The surface this nanobody covers is a largely helical face, edged by strand and loop, where hydrophobic side chains lie among charged ones. It belongs to a DUF5615 domain-containing protein from Pseudomonadota. All structures and binding effects described here are computed, and none has been measured.

Target sequence: MKPALLVNENFPVPSLRRLRDAGLTVESVQEIMPGASDTAVMAHARQHRLWVVTFDRDYGELVFARGEPAPPAIVYLRQEAYPPARPAELILALLDEPERIAGKFVTVTQRSVRVRDLPAQQKSP

Starting binder: QVQLQESGGGLVQAGGSLRLSCAASGNLGRILEMGWYRQAPGKERELVAGIFSDGITNYADSVKGRFTISRDNAKNTVYLQMNSLKPEDTAVYYCAVFTIDVGDSIVFYDYWGQGTQVTVSS

Folding the sequences together gives this model.
């Protein structure tokens, strides 16, 4: 079963449409929580078990350097310019094997994908 | 190795039609998208039309209703039917193929043809 996604505010509309047309459940920060902080976006994704898709490098700093609790997965698209539908094709291709992405911080560059374990979550009392 | 063989460009009067073809061969991996980009002198390369592996198409606004992209999956060939051509369509048209290779690591590839000139005279 494919995961549900939360695409961040700058995600291109043609890609959002493409993902939804492919049958994925996709929430958009621009649609449901415009202007929300990265911390609020991550909290929403954790609560609703959404995989975060973002162009924003700050998500890595939040989970790795600042210890913010992570959502189930983060996909960081690190390319400066994509054709508008290319982000959707990257995501759809990655989701053919979702086990490679679950629990990971995934960085997608122009030609390759780096995969890093998300930090273990600290249990609350 | 991957090869893209483009054909169909040329000179045509405004209002005319051309059909571009691009045959992809070699060890392509899994094709995610095939399409056409164009570049006019002094301008950046821009998407004209793309067709995804599931058959869904994507067009630049400037060509919608005039251009049609299609694909022959058996031949790994993509076509661009260009109707109602305008002088502003004059450009070098490039075939592009976007692929994924999934092994121990995941790698994406963009392959580009050498381009074919389309010139639309008024």

Residues are numbered sequentially along each chain, without an antibody scheme. At the outset, the binder's CDR3 lies across target Leu90, Ala93 and Leu94 and pairs its backbone with target Arg111 and Val113. Binder Arg30, Asp54 and Asp110 form salt bridges with target Asp96, Arg18 and Arg86, respectively. Every swap is made in the binder, and each mutant is compared with the incumbent, the best design so far.

When introduced into the starting binder, Phe98 to Gly and Ile106 to Phe impair predicted binding. In CDR3, Phe98 rests against target Arg86 and Leu90, while Ile106 meets target Leu94 and Val113. The mutant cannot be placed reliably. Glycine may leave a cavity and the new ring may crowd its neighbors, but the effects cannot be separated.

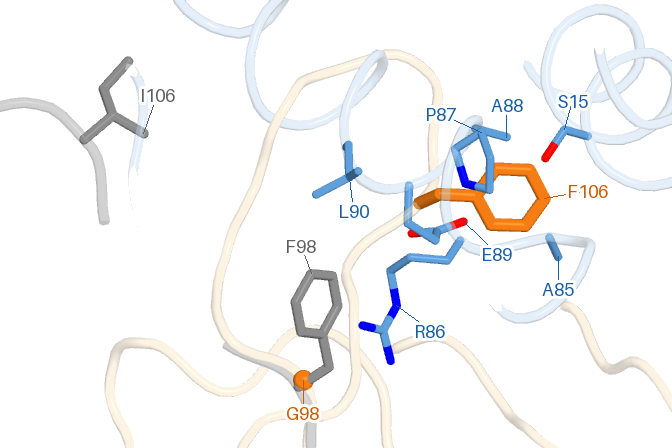
Phe98 to Gly and Ile106 to Phe, overlaid on the earlier pose near target Arg86, Glu89 and Leu90, with old side chains gray, new ones orange and target residues blue. The close-ups each come from a single predicted structure, whose polar contacts are dashed; the text counts only contacts that most of the models share.

With Ile56 to Gln and Asp104 to Glu, predicted affinity rises. In CDR2, Ile56 only grazes target Arg18, whereas glutamine settles against it, plausibly a better polar neighbor for a charged group. In CDR3, a faint contact from Asp104 gives way to a backbone hydrogen bond between Glu104 and target Arg100. Either swap could be responsible, and both enter the incumbent.

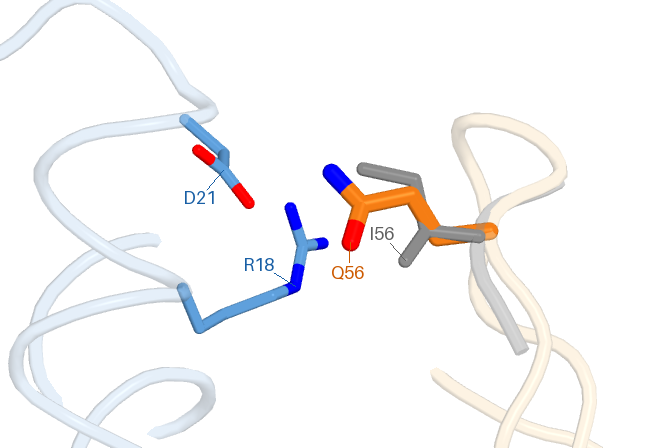
Ile56 to Gln beside target Arg18 and Asp21.

The mutant combining Phe98 to His and Ile106 to Asn shows greatly diminished binding in the model. Its position on the target is uncertain. Both CDR3 swaps put polar groups where hydrophobic ones cover target Leu90, Leu94 and Val113, and burying such groups without hydrogen-bond partners is usually costly.

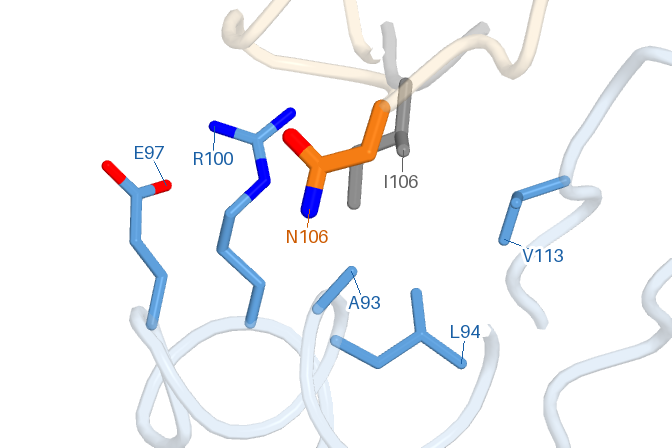
Ile106 to Asn, overlaid on the earlier pose among target Leu94, Arg100 and Val113.

The Ile100 to Val change helps predicted binding. This CDR3 isoleucine sits against target Ala93, which valine, one carbon shorter, hardly reaches. Binder Phe108 also loses its contact with target Leu94. Reduced contact does not explain the gain, though a smaller residue might let the loop sit more comfortably. Val100 is carried forward.

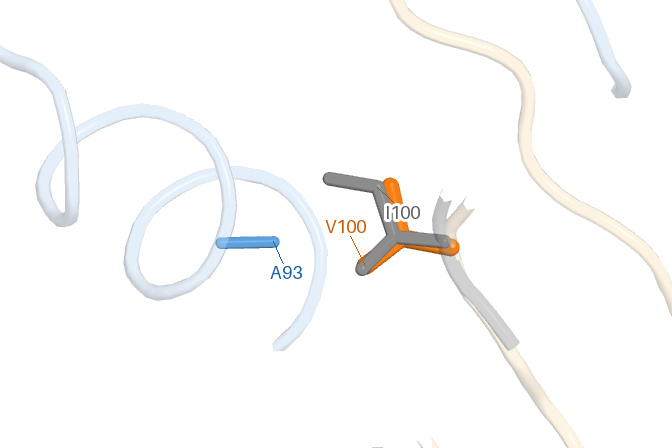
Ile100 to Val next to target Ala93.

Introduced together, Asn58 to Tyr and Val107 to Thr improve modelled binding. CDR2 position 58 trades a light touch on target Ala85 for one on Pro83, and in CDR3 threonine engages target Arg111 less than valine does. Elsewhere, binder framework residue Leu47 gains a backbone hydrogen bond to target Tyr82, while binder Ile106 leaves target Leu94. The benefit may therefore be indirect. Both swaps join the incumbent.

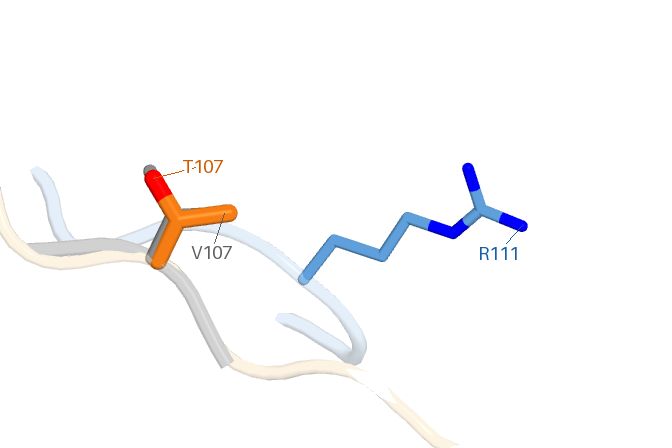
Val107 to Thr beside target Arg111.

With Leu32 to Phe and Phe52 to Thr, computed affinity falls sharply. In the incumbent, Leu32 of CDR1 contacts target Ala93, and Phe52 of CDR2 spans target Arg18, Ala85 and Glu89. Threonine merely brushes Ala85, and the binder shifts, with Phe32 now against target Pro83, Ala85, Arg86 and Glu89. The salt bridges from binder Arg30 and Asp54 break, as does the Leu47 hydrogen bond. Asp54 ends up near target Asp21, where like charges probably repel.

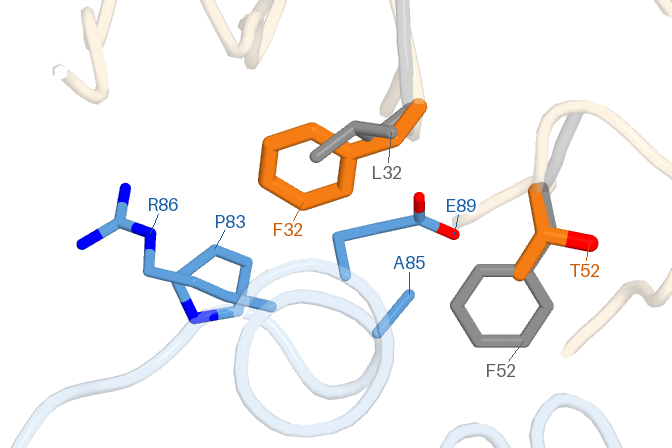
Leu32 to Phe and Phe52 to Thr, with the binders superimposed near target Pro83, Ala85, Arg86 and Glu89.

The Leu32 to Val mutant has much weaker predicted binding. The shorter, β-branched side chain meets target Glu89 instead of Ala93, and new contacts from binder Tyr37 and Leu47 to target Pro83 do not compensate. Hydrophobicity alone seems insufficient here, and leucine's length and shape probably matter.

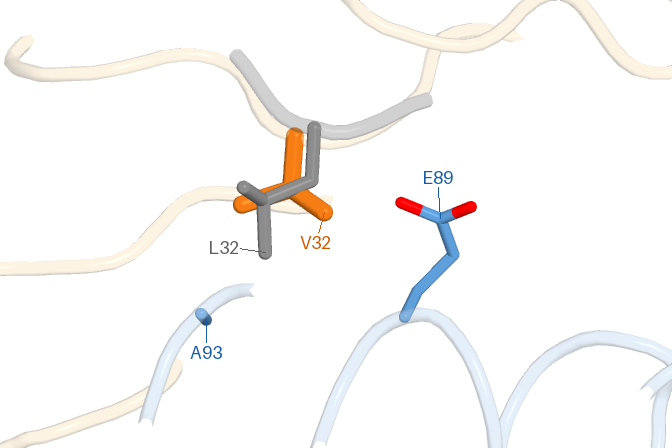
Leu32 to Val with target Glu89 and Ala93.

Changing Phe52 to Glu and Phe98 to Leu badly hurts modelled binding. Both original rings contact target Glu89, and without them no dependable binding arrangement emerges. Glu52 could pair with target Arg18, but it also brings negative charge toward Glu89. Leu98 stays hydrophobic but lacks a flat aromatic face. Either may contribute.

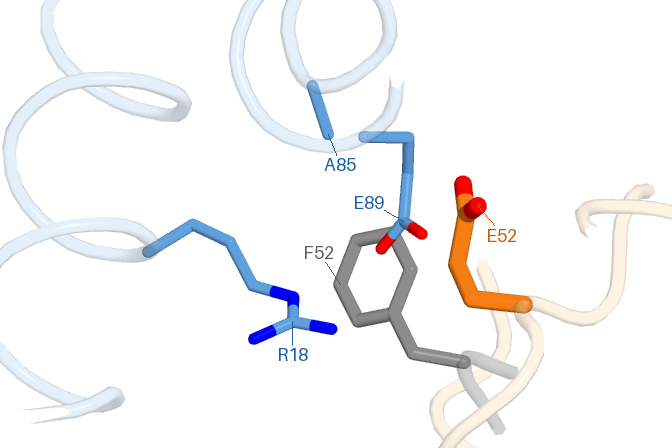
Phe52 to Glu among target Arg18, Ala85 and Glu89.

Introducing Tyr58 to Ala impairs predicted binding. Tyrosine only skims target Pro83, and alanine makes no lasting contact at all. The hydrogen bond from binder Leu47 to target Tyr82 also disappears, suggesting that this CDR2 ring supports the neighboring framework contact.

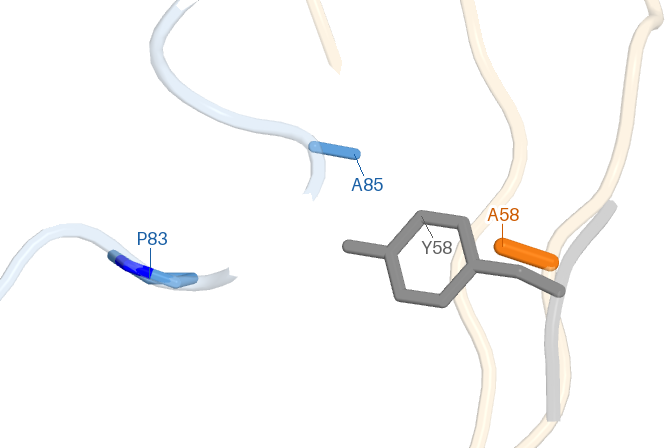
Tyr58 to Ala near target Pro83 and Ala85.

With Ser105 to Glu and Thr107 to Asp, expected affinity drops steeply. These CDR3 positions lie near target Arg100 and Arg111, yet neither new acid forms a salt bridge. Their contacts stay marginal, including a new one with target Ser112, and binder Val100 regains target Ala93. The contacts do not account for the loss, although crowding acids near binder Glu104 might be unfavorable.

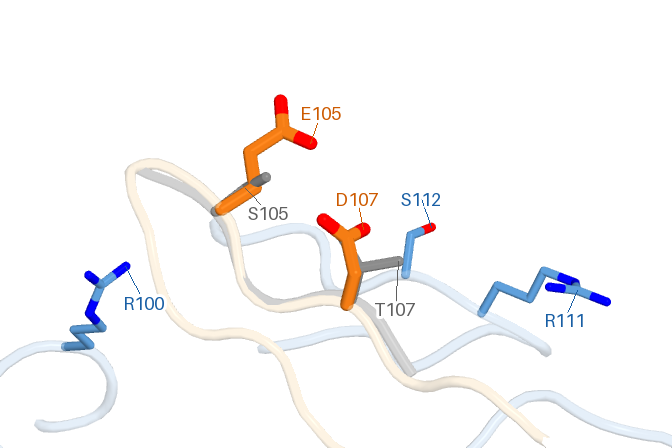
Ser105 to Glu and Thr107 to Asp alongside target Arg100, Arg111 and Ser112.

In the Gln56 to Gly mutant, predicted binding is roughly preserved. By now, this CDR2 glutamine only brushes target Arg18 and Asp21, and glycine loses even that. The side chain appears dispensable in this setting, and the incumbent stands.

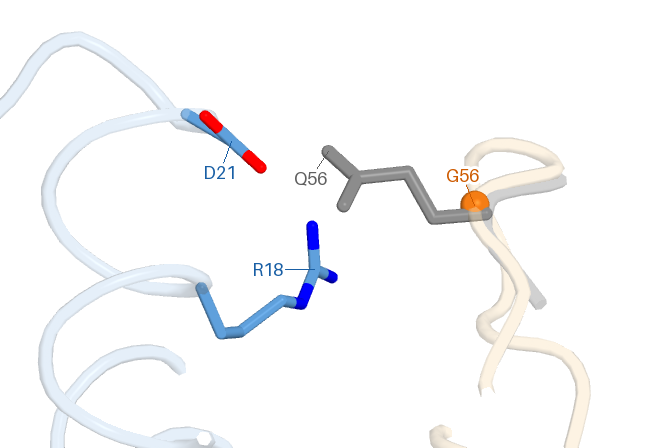
Gln56 to Gly near target Arg18 and Asp21.

The combination of Phe98 to Gln and Ile106 to Ala severely hurts computed binding. The model cannot settle on where the mutant sits. Glutamine puts a flexible, polar side chain by target Leu90, while alanine removes most of the bulk lying against target Arg100 and Val113. Both probably weaken the hydrophobic fit of CDR3.

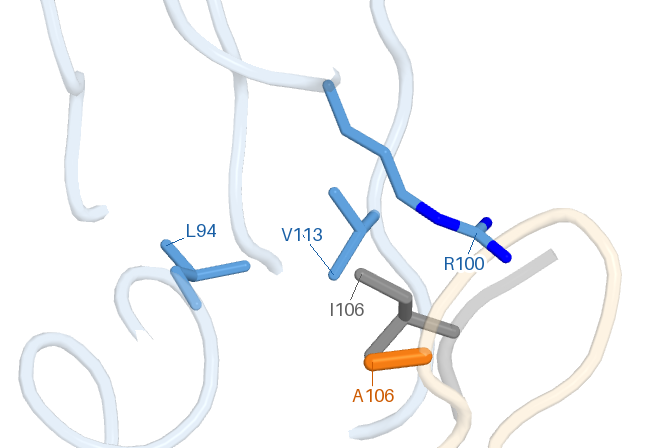
Ile106 to Ala, overlaid on the earlier pose among target Leu94, Arg100 and Val113.

When introduced into CDR3, Val102 to Phe and Ser105 to Met have little effect on predicted binding. Valine only grazes target Glu97 and Arg100, whereas phenylalanine rests on Ala93 and Glu97, with a backbone hydrogen bond to Arg100. Met105 remains peripheral, and binder Ile106 recovers target Leu94. The added contacts bring no clear gain, so neither swap is kept.

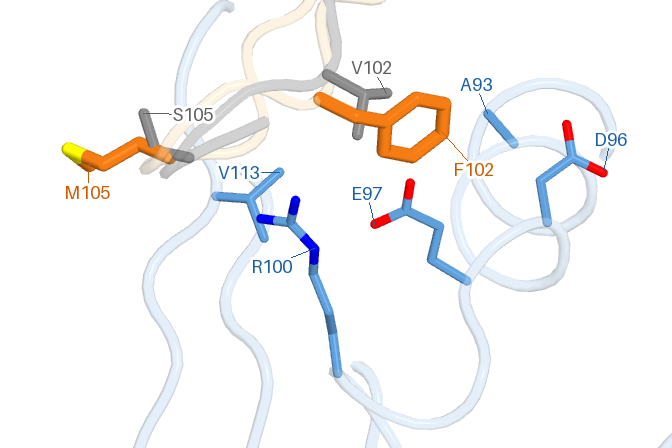
Val102 to Phe and Ser105 to Met near target Ala93, Glu97, Arg100 and Val113.

With Val100 to Pro and Val102 to His, modelled affinity falls greatly. Neither valine has a firm hold on the target, yet the mutant has no trustworthy placement. Proline restricts the backbone and removes an amide hydrogen, so it may distort CDR3, although histidine could share the blame.

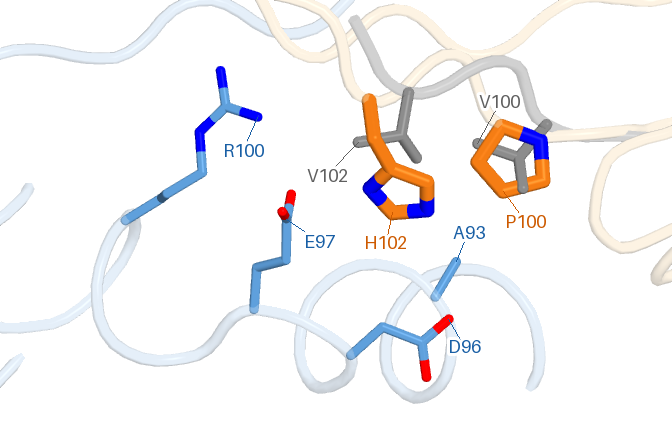
Val100 to Pro and Val102 to His near target Ala93, Asp96, Glu97 and Arg100.

The Phe108 to Leu mutant shows strongly diminished predicted binding. This CDR3 ring nestles among target Leu90, Ala93, Val108, Arg111 and Val113, while its backbone bonds to that of Arg111. With leucine, the complex is no longer well defined. The smaller side chain probably cannot fill this site between helix and strand.

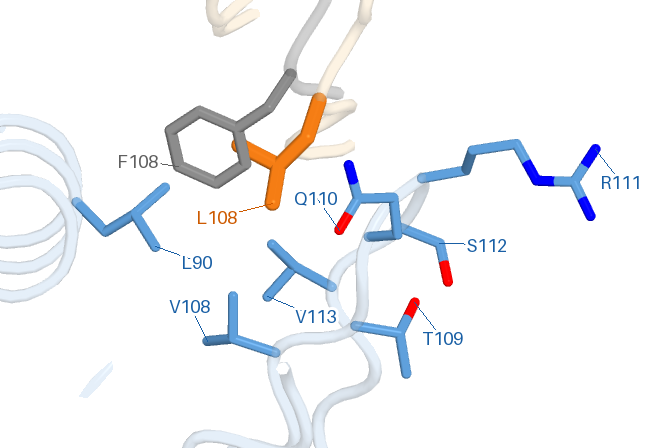
Phe108 to Leu among target Leu90, Val108, Arg111 and Val113.

Changing Gln56 to Ile and Asp101 to Arg is about neutral for predicted binding. The restored CDR2 isoleucine lightly touches target Arg18, and CDR3 position 101 has no stable target contact with either charge. Binder Val102 and Ile106 gain contacts with target Glu97 and Leu94, respectively, without evident benefit. The incumbent remains.

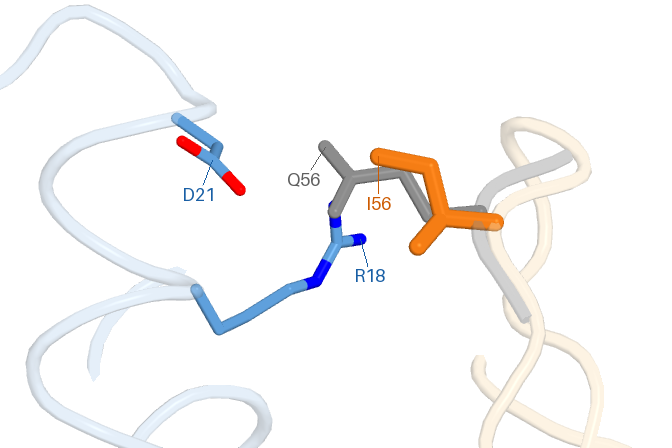
Gln56 to Ile beside target Arg18 and Asp21.

Introduced together, Leu32 to Asp and Phe52 to Tyr greatly impair computed binding. The mutant's orientation is unresolved. Aspartate puts a charge where CDR1 meets the methyl group of target Ala93, and tyrosine adds a hydroxyl near target Arg18, Ala85 and Glu89. Aspartate is the likelier cause, given the sensitivity of position 32, but tyrosine is not tested alone.

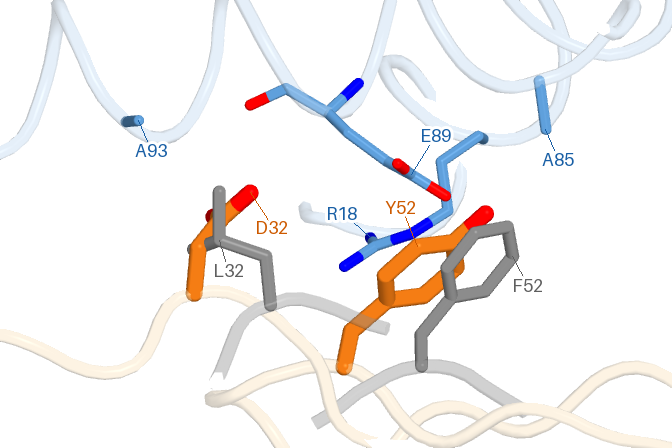
Leu32 to Asp and Phe52 to Tyr with target Arg18, Ala85, Glu89 and Ala93.

With Phe98 to Thr, predicted affinity falls steeply. Small, polar threonine replaces the CDR3 ring lying across target Arg86, Glu89 and Leu90, and no convincing complex results. This single swap shows that position 98 matters in itself, probably because its ring covers the leucine and the hydrocarbon stems of the charged residues.

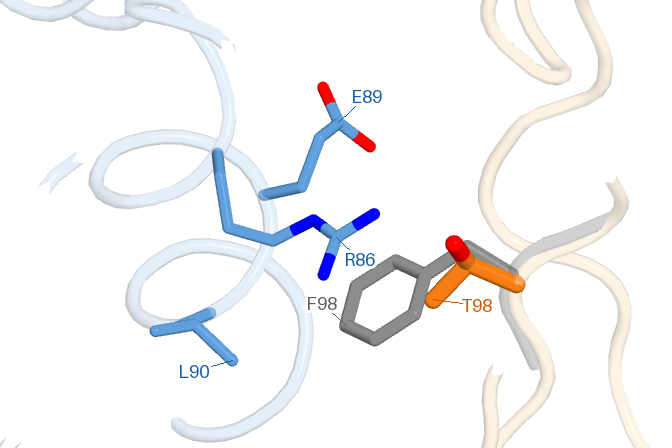
Phe98 to Thr, overlaid on the earlier pose near target Arg86, Glu89 and Leu90.

The best design overall carries Ile56 to Gln, Asn58 to Tyr, Ile100 to Val, Asp104 to Glu and Val107 to Thr. It is predicted to bind far better than the starting nanobody, with a confidently modelled interface.

Final binder: QVQLQESGGGLVQAGGSLRLSCAASGNLGRILEMGWYRQAPGKERELVAGIFSDGQTYYADSVKGRFTISRDNAKNTVYLQMNSLKPEDTAVYYCAVFTVDVGESITFYDYWGQGTQVTVSS

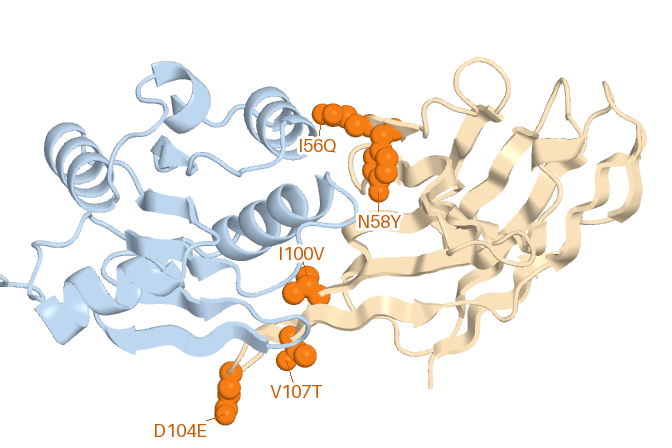
The whole final complex, with the target pale blue, the binder pale orange and side chains that differ from the start as orange spheres.

For this target, the predictions favor a binder with phenylalanine at 98 over target Arg86, Glu89 and Leu90, phenylalanine at 108 between helix and strand, and leucine at 32 against target Ala93. Binder Phe52 and Ile106 also look worth keeping, though neither is ever swapped alone. The favored design retains the CDR3 backbone pairing with target Arg111 and Val113 and the salt bridges from binder Arg30, Asp54 and Asp110.

Around this core, the predictions prefer valine to isoleucine at binder position 100 and tyrosine to alanine at 58, while 56 and 101 appear tolerant. They argue against shrinking the core side chains or making them polar, against adding acids at both 105 and 107, and, more tentatively, against proline at 100.